An arginine at the start of a helix, just past a cysteine-bearing loop, marks the binding site on this target, a phosphotyrosine protein phosphatase I domain-containing protein from Oomycota. All structures and binding effects described here are predicted by a model, and none has been measured.

Target sequence: MVGVLFLCLGNICRSPAAEGVFKGLVARDGKMSAYDIDSCGTGGGASNWYKPNGFSYHEGDSADSRMKKEAKKRGYTLSSKSRPLTPEDLRRFDHIICMDSNNVRAVHEAATFWAPSTLRSPRPRSPS

Starting binder, a 63-residue minibinder: QKEKIVVPLIYVGEKNGEPVYRQIYLDGTSEYVLESQAIDYDKNGDLDDDEMPKFIEVMEKLF

Predicted structure:
Amino acid sequence: MVGVLFLCLGNICRSPAAEGVFKGLVARDGKMSAYDIDSCGTGGGASNWYKPNGFSYHEGDSADSRMKKEAKKRGYTLSSKSRPLTPEDLRRFDHIICMDSNNVRAVHEAATFWAPSTLRSPRPRSPS
Amino acid sequence: QKEKIVVPLIYVGEKNGEPVYRQIYLDGTSEYVLESQAIDYDKNGDLDDDEMPKFIEVMEKLF
């Protein structure tokens, strides 16, 4: 099973669309059981999203209605609810696909915060 | 072409310990970049109405 996580800032537009398209194509190929597919965000603009007592803007929100409409025209249903990246995601997914370099930096910052005592022996720092 | 809005960064390996990504644009073109060379998306991740269908097309071709 291959884990694929799509990630953007708010998890309401780019990453929900990428998730919906990938799920749709995998399902059309009959390969749903081969993949673990999800999406998440990097806090939506909150500076403390990965820290204790932090919060994530948009958490719980469905995808942008305009993107849902465009995806639906092509046969994809976007059913995601926004959530921040978690430490478990870094173990669960084989590929973390960021939508821009700001996303990459946010993932590195969170990963560094979550594993300060480790000599960087976990998975590579390249989340996409 | 000015459709140089970055959409996904696809990890493809490392060069001298630095991650290398395939940086993909809304016009479907791409290039390989080091992580330090990757472009920020300056619209704070907000795609406009014209860009949303293009994003879906790029994702379809990627997968």

That arginine is the target's R14. Every edit is made in the binder, and each candidate is compared with the parent sequence, the best design up to that point.

The first candidate carries V7A, L9K and Y21Q, and the modelled interaction gets weaker. In the parent sequence, L9 on the binder's first strand makes a backbone hydrogen bond with target C98 and rests against D100 and S101. Lysine loses these contacts, and glutamine on the second strand gives up the tyrosine's contact with target S128. Position 7 only grazes target M99 either way, so the other two edits are likelier causes.

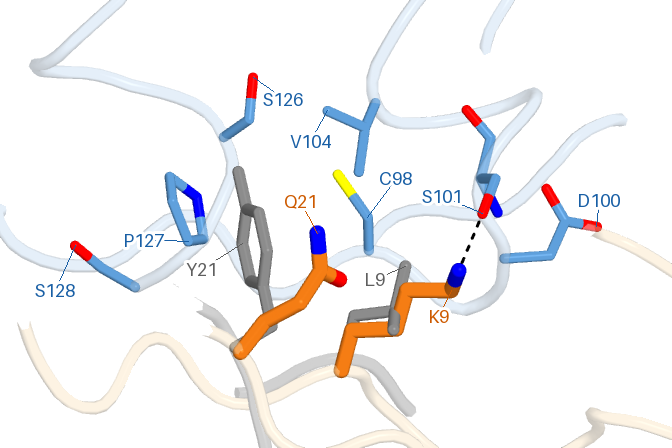
L9K and Y21Q near target C98, D100, S101 and S128, with old side chains gray, new ones orange and target residues blue. In every panel, a dashed line is a polar contact in that particular model; the text follows the consensus of the predictions, so the two can differ.

With L47E, M59E and F63Y, the modelled interaction gets much weaker, and no reliable bound arrangement emerges. In the parent sequence, the binder's loop residue L47 lies against target C13 and R14, its helix residue M59 against A18 and V21, and its terminal F63 against F6, V21, F22 and L25. Putting charges into nonpolar packing is a plausible cause, though the edits cannot be separated.

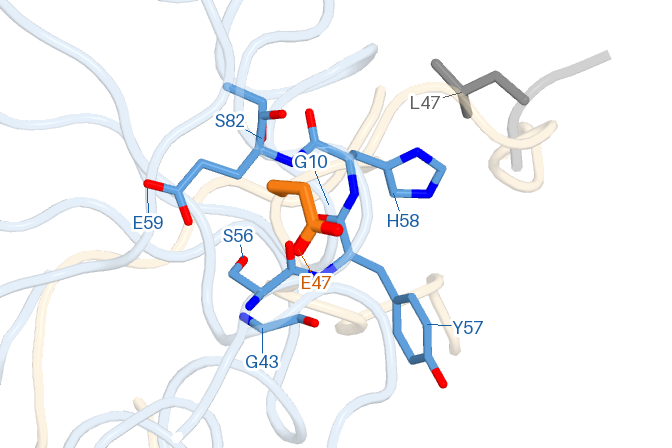
L47E, laid onto the earlier design's pose, with target G10, Y57, H58 and E59.

The pair K54E and M59A is computed to be strongly unfavorable. Position 54 has no lasting target contact with either charge. Alanine at 59 still touches target V21 but no longer reaches A18, and the binder's backbone bond to C98 also disappears. Shortening the methionine probably leaves a hydrophobic patch underfilled.

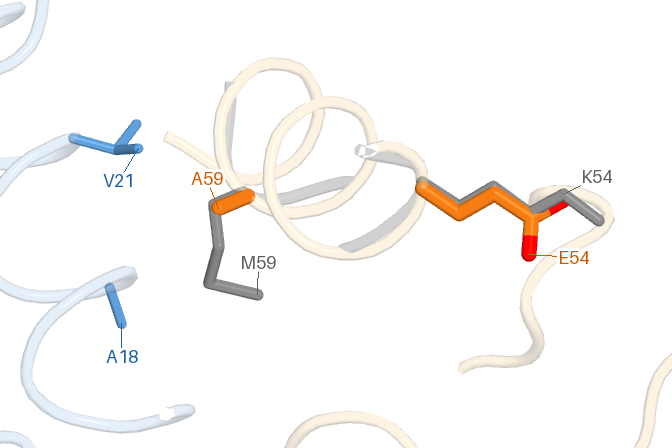
M59A and K54E, with target A18 and V21.

L47H and F55L together make the modelled interaction much weaker, leaving no dependable pose. F55, in the binder's helix, normally sits among target R14, A17, M67 and M99. Leucine lacks its broad ring, and histidine brings polarity to the neighboring contact with C13 and R14. Either could be responsible.

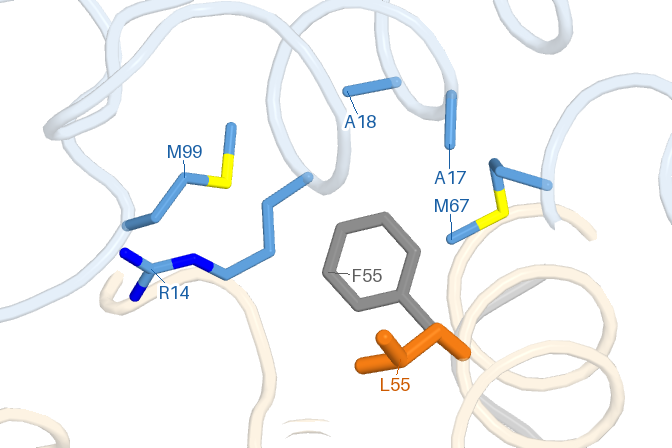
F55L, with target R14, A17, M67 and M99.

I10L with F55K is also computed to be strongly unfavorable, and the binder's placement is again uncertain. The strand edit alters the side chain that meets target I97 but keeps it hydrophobic. Lysine at 55 looks more disruptive, since it would put a positive charge between methionines and beside target R14.

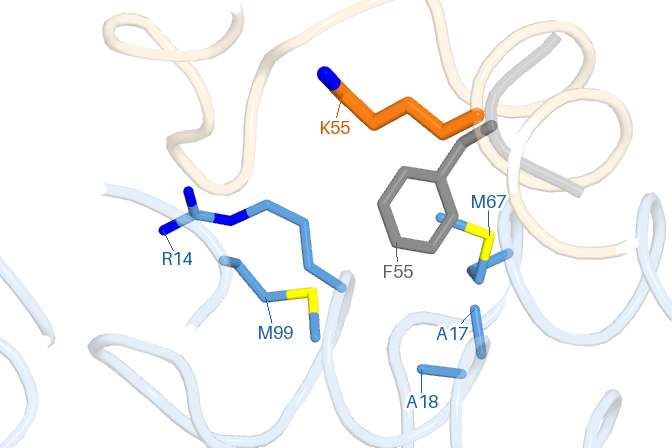
F55K, with target R14, A17, M67 and M99.

For D40S and E57D, the modelled interaction gets stronger. Serine in the binder's long loop gives up a salt bridge with target R105 but keeps the backbone hydrogen bond to S101 and the packing on N102. Next door, binder I39 gains a backbone-to-backbone bond with S101. In the helix, the shorter aspartate retains the salt bridge to target R74, which now also bonds to the backbone of binder P53. Closer backbone fit may outweigh the lost charge pair. Both edits enter the parent sequence.

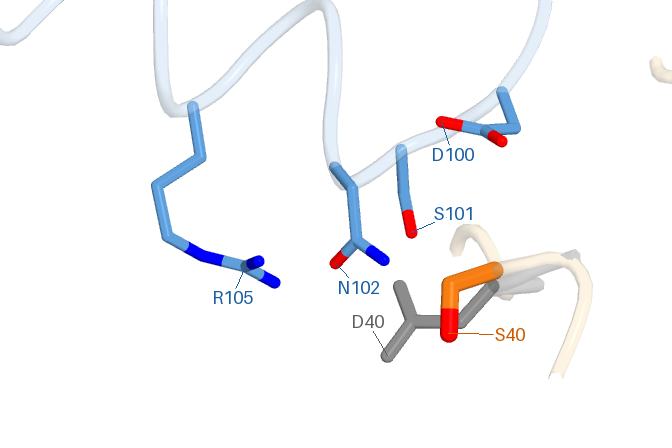
D40S, with target D100, S101, N102 and R105.

The candidate with I39L, G45D and I56L leaves the modelled interaction about unchanged. Leucine at 39 keeps the backbone bonds to target S101, and leucine at 56 covers the same M67, E70, A71 and R74. Where glycine hardly touched the target, aspartate forms a salt bridge with R14 and bonds to the backbone of G10 and N11, as suits a loop of the kind that holds phosphate. Binder D46, however, comes close to the like-charged target D64, which may offset the gain. The parent sequence stays.

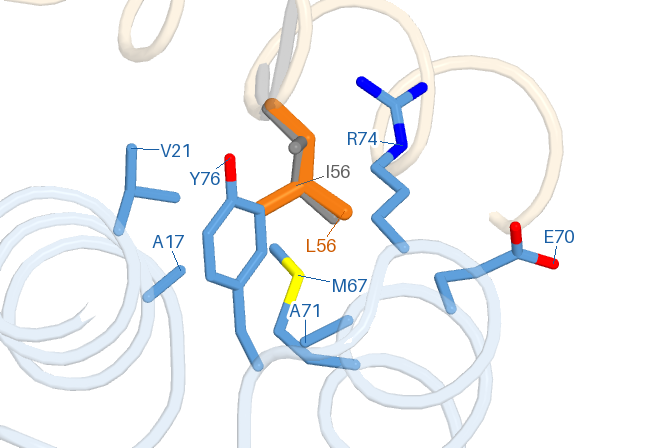
I56L, with target M67, E70, A71 and R74.

Combining E14Q, E35N and D49E is computed to be unfavorable. The binder's position 14 stays clear of the target. Asparagine at 35 loses the glutamate's hydrogen bond to target H108 and most of its packing on V104. Glutamate at 49 still touches target R66 but forms no salt bridge, suggesting that the right charge also needs the right reach.

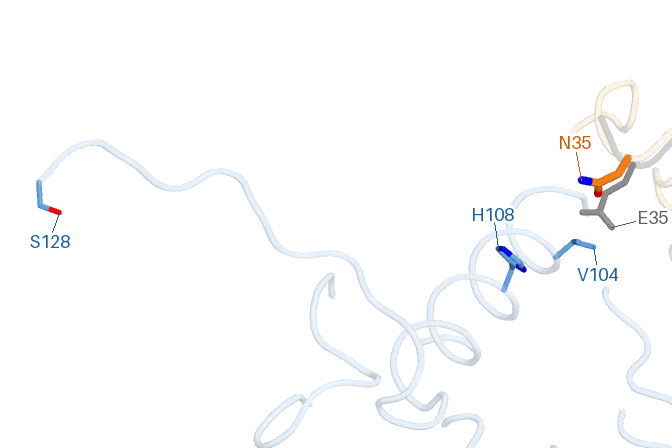
E35N, with target V104 and H108.

V6P and S40D give a weaker modelled interaction. Proline loosens the binder's early contact with target D100. The restored aspartate recovers its salt bridge with R105, but its backbone bond to S101 is lost, as is the backbone-to-backbone bond from binder I39. This fits the idea that backbone fit matters more here than the salt bridge, although proline may share the blame.

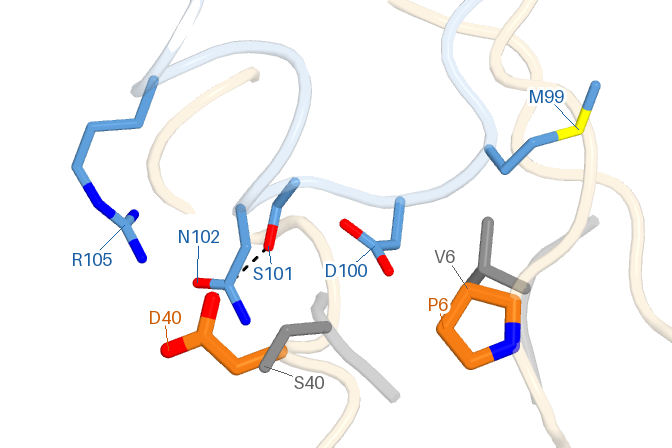
S40D and V6P, with target D100, S101, N102 and R105.

The set P8A, G45D and I56L is computed to be favorable. Alanine on the first strand touches target I97 and M99 more lightly than proline did, D45 holds no persistent contact this time, and L56 keeps the isoleucine's partners. Elsewhere, binder Y11 gains target S128 and binder Y41 gains R14. The contacts do not clearly explain the improvement. G45D and I56L were neutral alongside I39L, which hints at a role for P8A without isolating it. All three are carried forward.

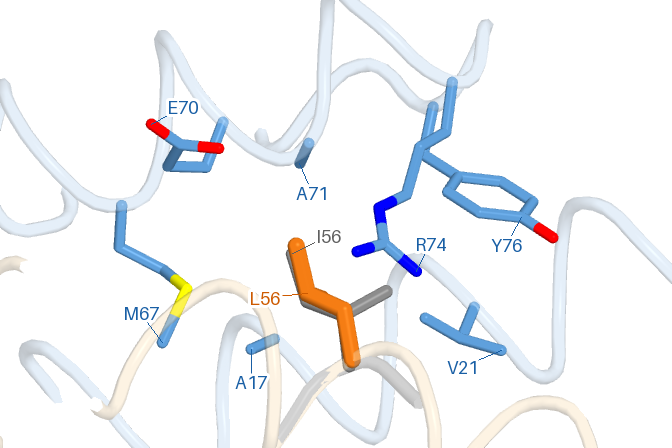
I56L, with target M67, E70, A71, R74 and Y76.

With V7L and I10V, the modelled interaction becomes much weaker. Both strand positions only brush the target before and after, near M99 and I97 respectively, and binder Y11 loses target S128. Such small contact changes do not account for so large a drop.

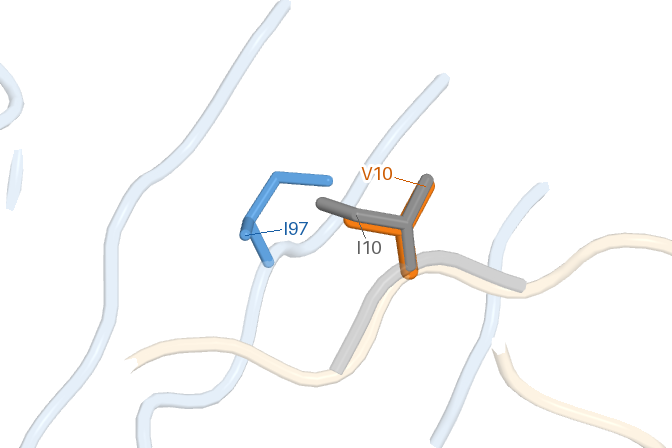
I10V, with target I97.

L9R, Y41N and F55L are computed to be strongly unfavorable as a group. Arginine loses the strand's backbone bond to target C98, as lysine did. Asparagine in the loop abandons the tyrosine's packing on target R14 and D100, along with its backbone bond to D100. Leucine at 55 keeps R14 but lets go of A17 and M99. The losses span strand, loop and helix, so no single edit can be blamed.

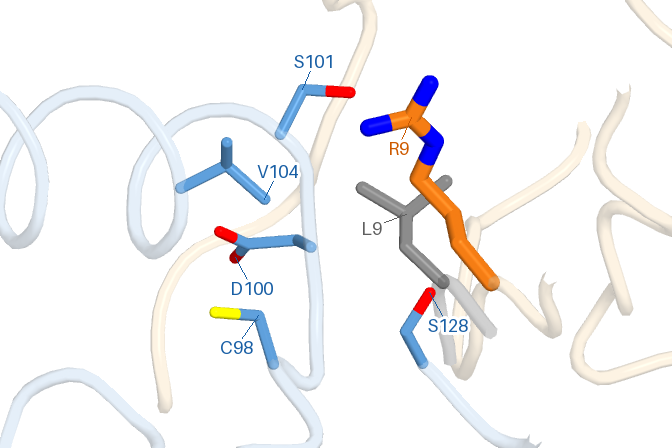
L9R, with target C98, D100, S101 and V104.

The modelled interaction gets weaker with A38I, L47I and F63T. Isoleucine at 38 adds packing on target S101 and a backbone bond to R105, but binder I39 loses its backbone-to-backbone bond with S101. Isoleucine at 47 keeps target R14 and misses C13. Threonine at 63 touches target F22 and L25 but leaves F6 and V21, probably because it is too small to span that nonpolar surface.

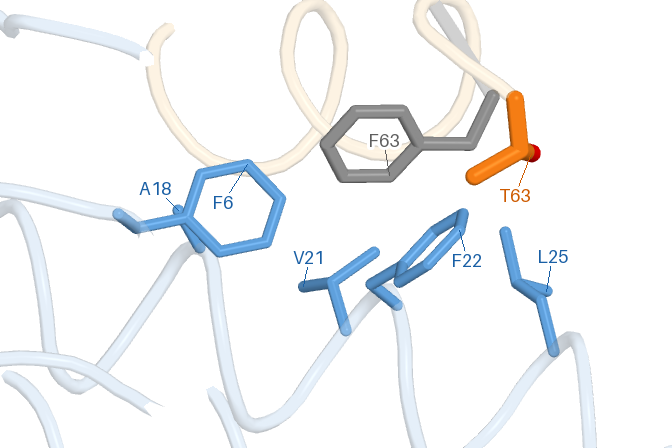
F63T, with target F6, V21, F22 and L25.

I24V, I39L and D48P make the modelled interaction stronger. Positions 24 and 48 have no lasting target contacts, and L39 keeps the same backbone bonds to S101. The gains lie within the loop: binder N44 packs against target L9 and bonds through its backbone to R14, while binder D45 meets target I12. Proline just before the helix may steady this loop, though that is an inference. These edits join the parent sequence.

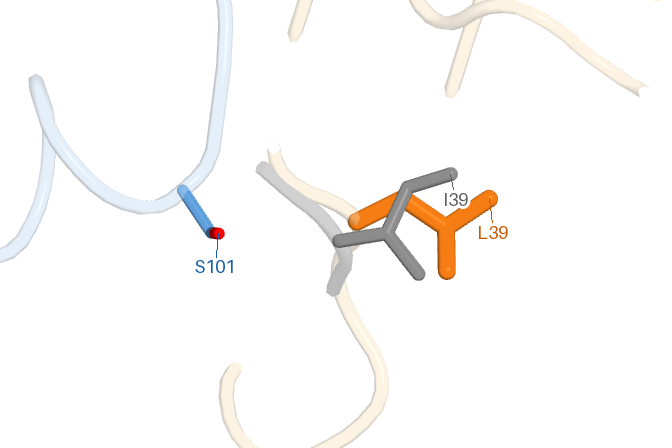
I39L, with target S101.

Introducing L9M, E35Y and N44I is computed to be strongly unfavorable. Methionine preserves the backbone bond to target C98 and adds packing. Tyrosine still lies against target V104 and H108 but loses the hydrogen bond to H108, and isoleucine drops the asparagine's contacts with target L9 and R14. Backbone bonds from binder L39, S40 and Y41 to target S101 and D100 are lost too, suggesting that the loop has shifted.

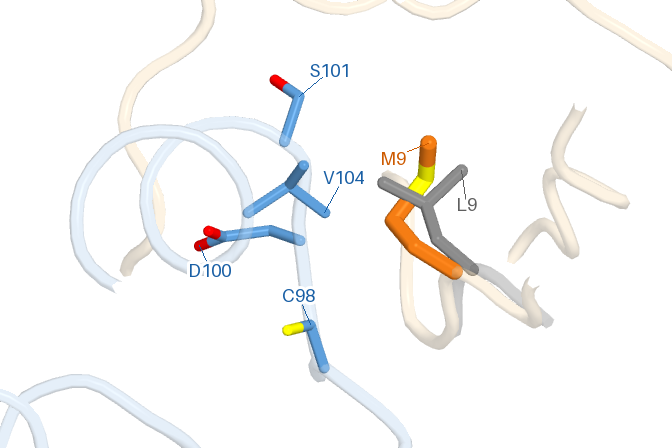
L9M, with target C98, D100, S101 and V104.

E14L with F55H is computed to be roughly neutral. The binder's position 14 remains out of contact. Histidine keeps target R14 and trades A17 and M99 for M67, while binder D45 loses its salt bridge to R14. A flat ring may be what this position needs, since histidine is tolerated and the candidates with leucine or lysine were not, though each carried other edits. Neither edit is kept.

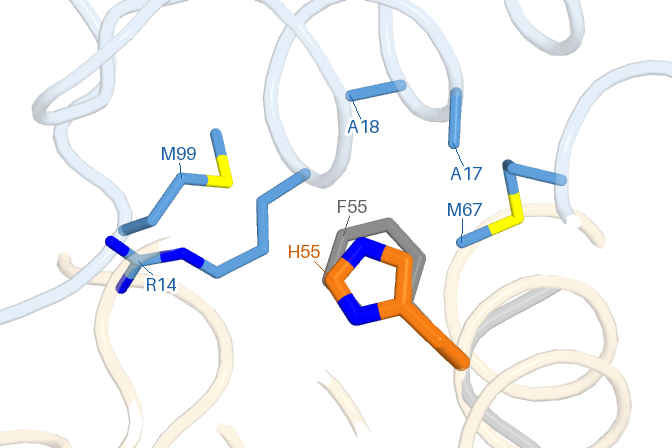
F55H, with target R14, A17, M67 and M99.

After V6A, L39M and D57E, the modelled interaction is much weaker. Alanine loses the valine's packing on target D100, while methionine retains the backbone bonds to S101. Glutamate at 57 no longer forms the salt bridge with target R74, although it did in the starting design, so its fit seems to depend on context. Binder D45 also loses target I12, and binder L47 loses a backbone bond to R66.

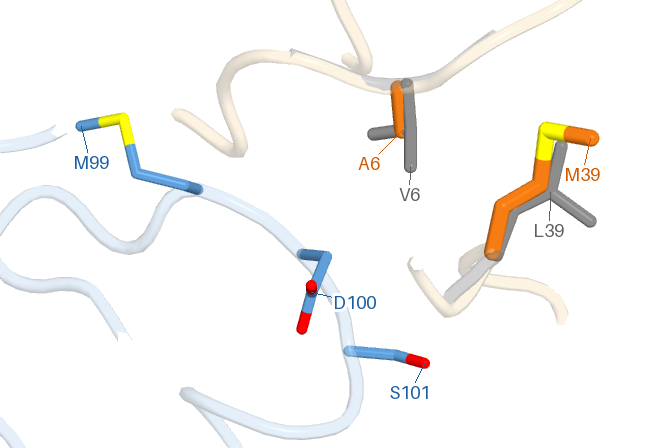
L39M and V6A, with target M99, D100 and S101.

G17L, P53M and F63Y leave the modelled interaction essentially as it was. The binder's loop position 17 stays away from the target, and methionine at 53 keeps the proline's packing on target E70 and backbone bond to R74. Tyrosine at 63 exchanges target F6 and V21 for L25, V26 and a hydrogen bond to D29, apparently an even trade. Its tolerance here points to the glutamates as the likelier problem in the L47E, M59E and F63Y candidate. The parent sequence is retained.

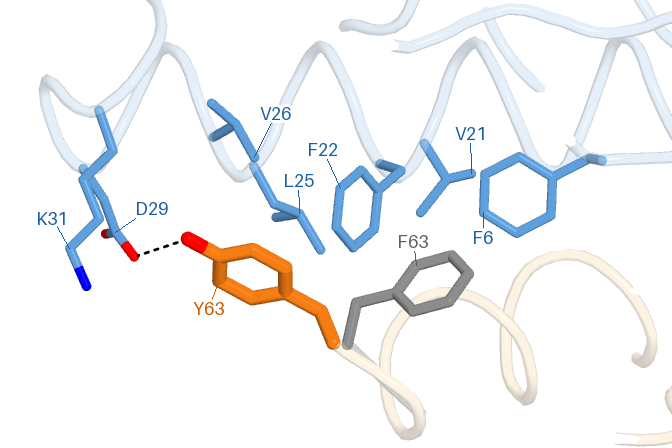
F63Y, with target F22, L25, V26 and D29.

The best design overall is the candidate that added I24V, I39L and D48P to the earlier D40S, E57D, P8A, G45D and I56L. Its modelled interaction is much stronger than that of the starting binder, and its interface is predicted with confidence.

Final sequence: QKEKIVVALIYVGEKNGEPVYRQVYLDGTSEYVLESQALSYDKNDDLPDDEMPKFLDVMEKLF

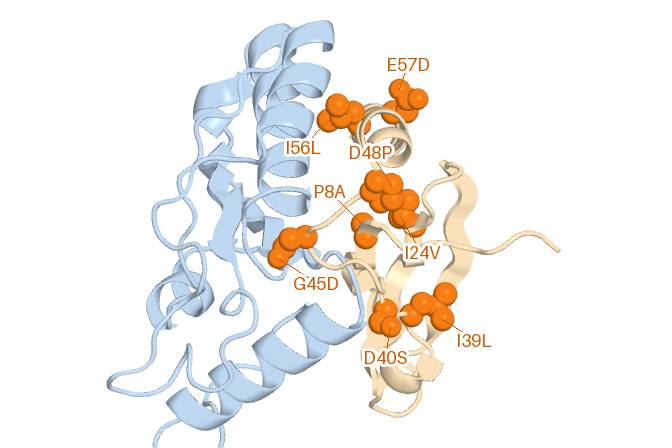
The final complex, with the target pale blue, the binder pale orange and side chains that differ from the start as orange spheres.

For this target, the predictions favor a binder helix with a flat ring at 55 against target R14, an aliphatic side chain at 56 against M67 and A71, methionine at 59 over A18 and V21, and an aromatic residue at 63, just beyond the helix, on F22. Acidic side chains around this core pair with target arginines: binder D49 with R66, and D57 and E60 with R74.

They also favor a loop whose backbone at 39 to 41 bonds to target S101 and D100, with a small serine at 40, and which surrounds R14 with binder Y41, N44, D45 and L47. The binder's V6 and L9 hold the target stretch from C98 to D100, and its E35 bonds to H108. Since the edits came in groups, single-position preferences remain inferences. With that caution, the predictions argue against charges at 9, 47, 55 and 59, against small side chains at 59 and 63, and against any added contact that costs the loop its backbone hydrogen bonds.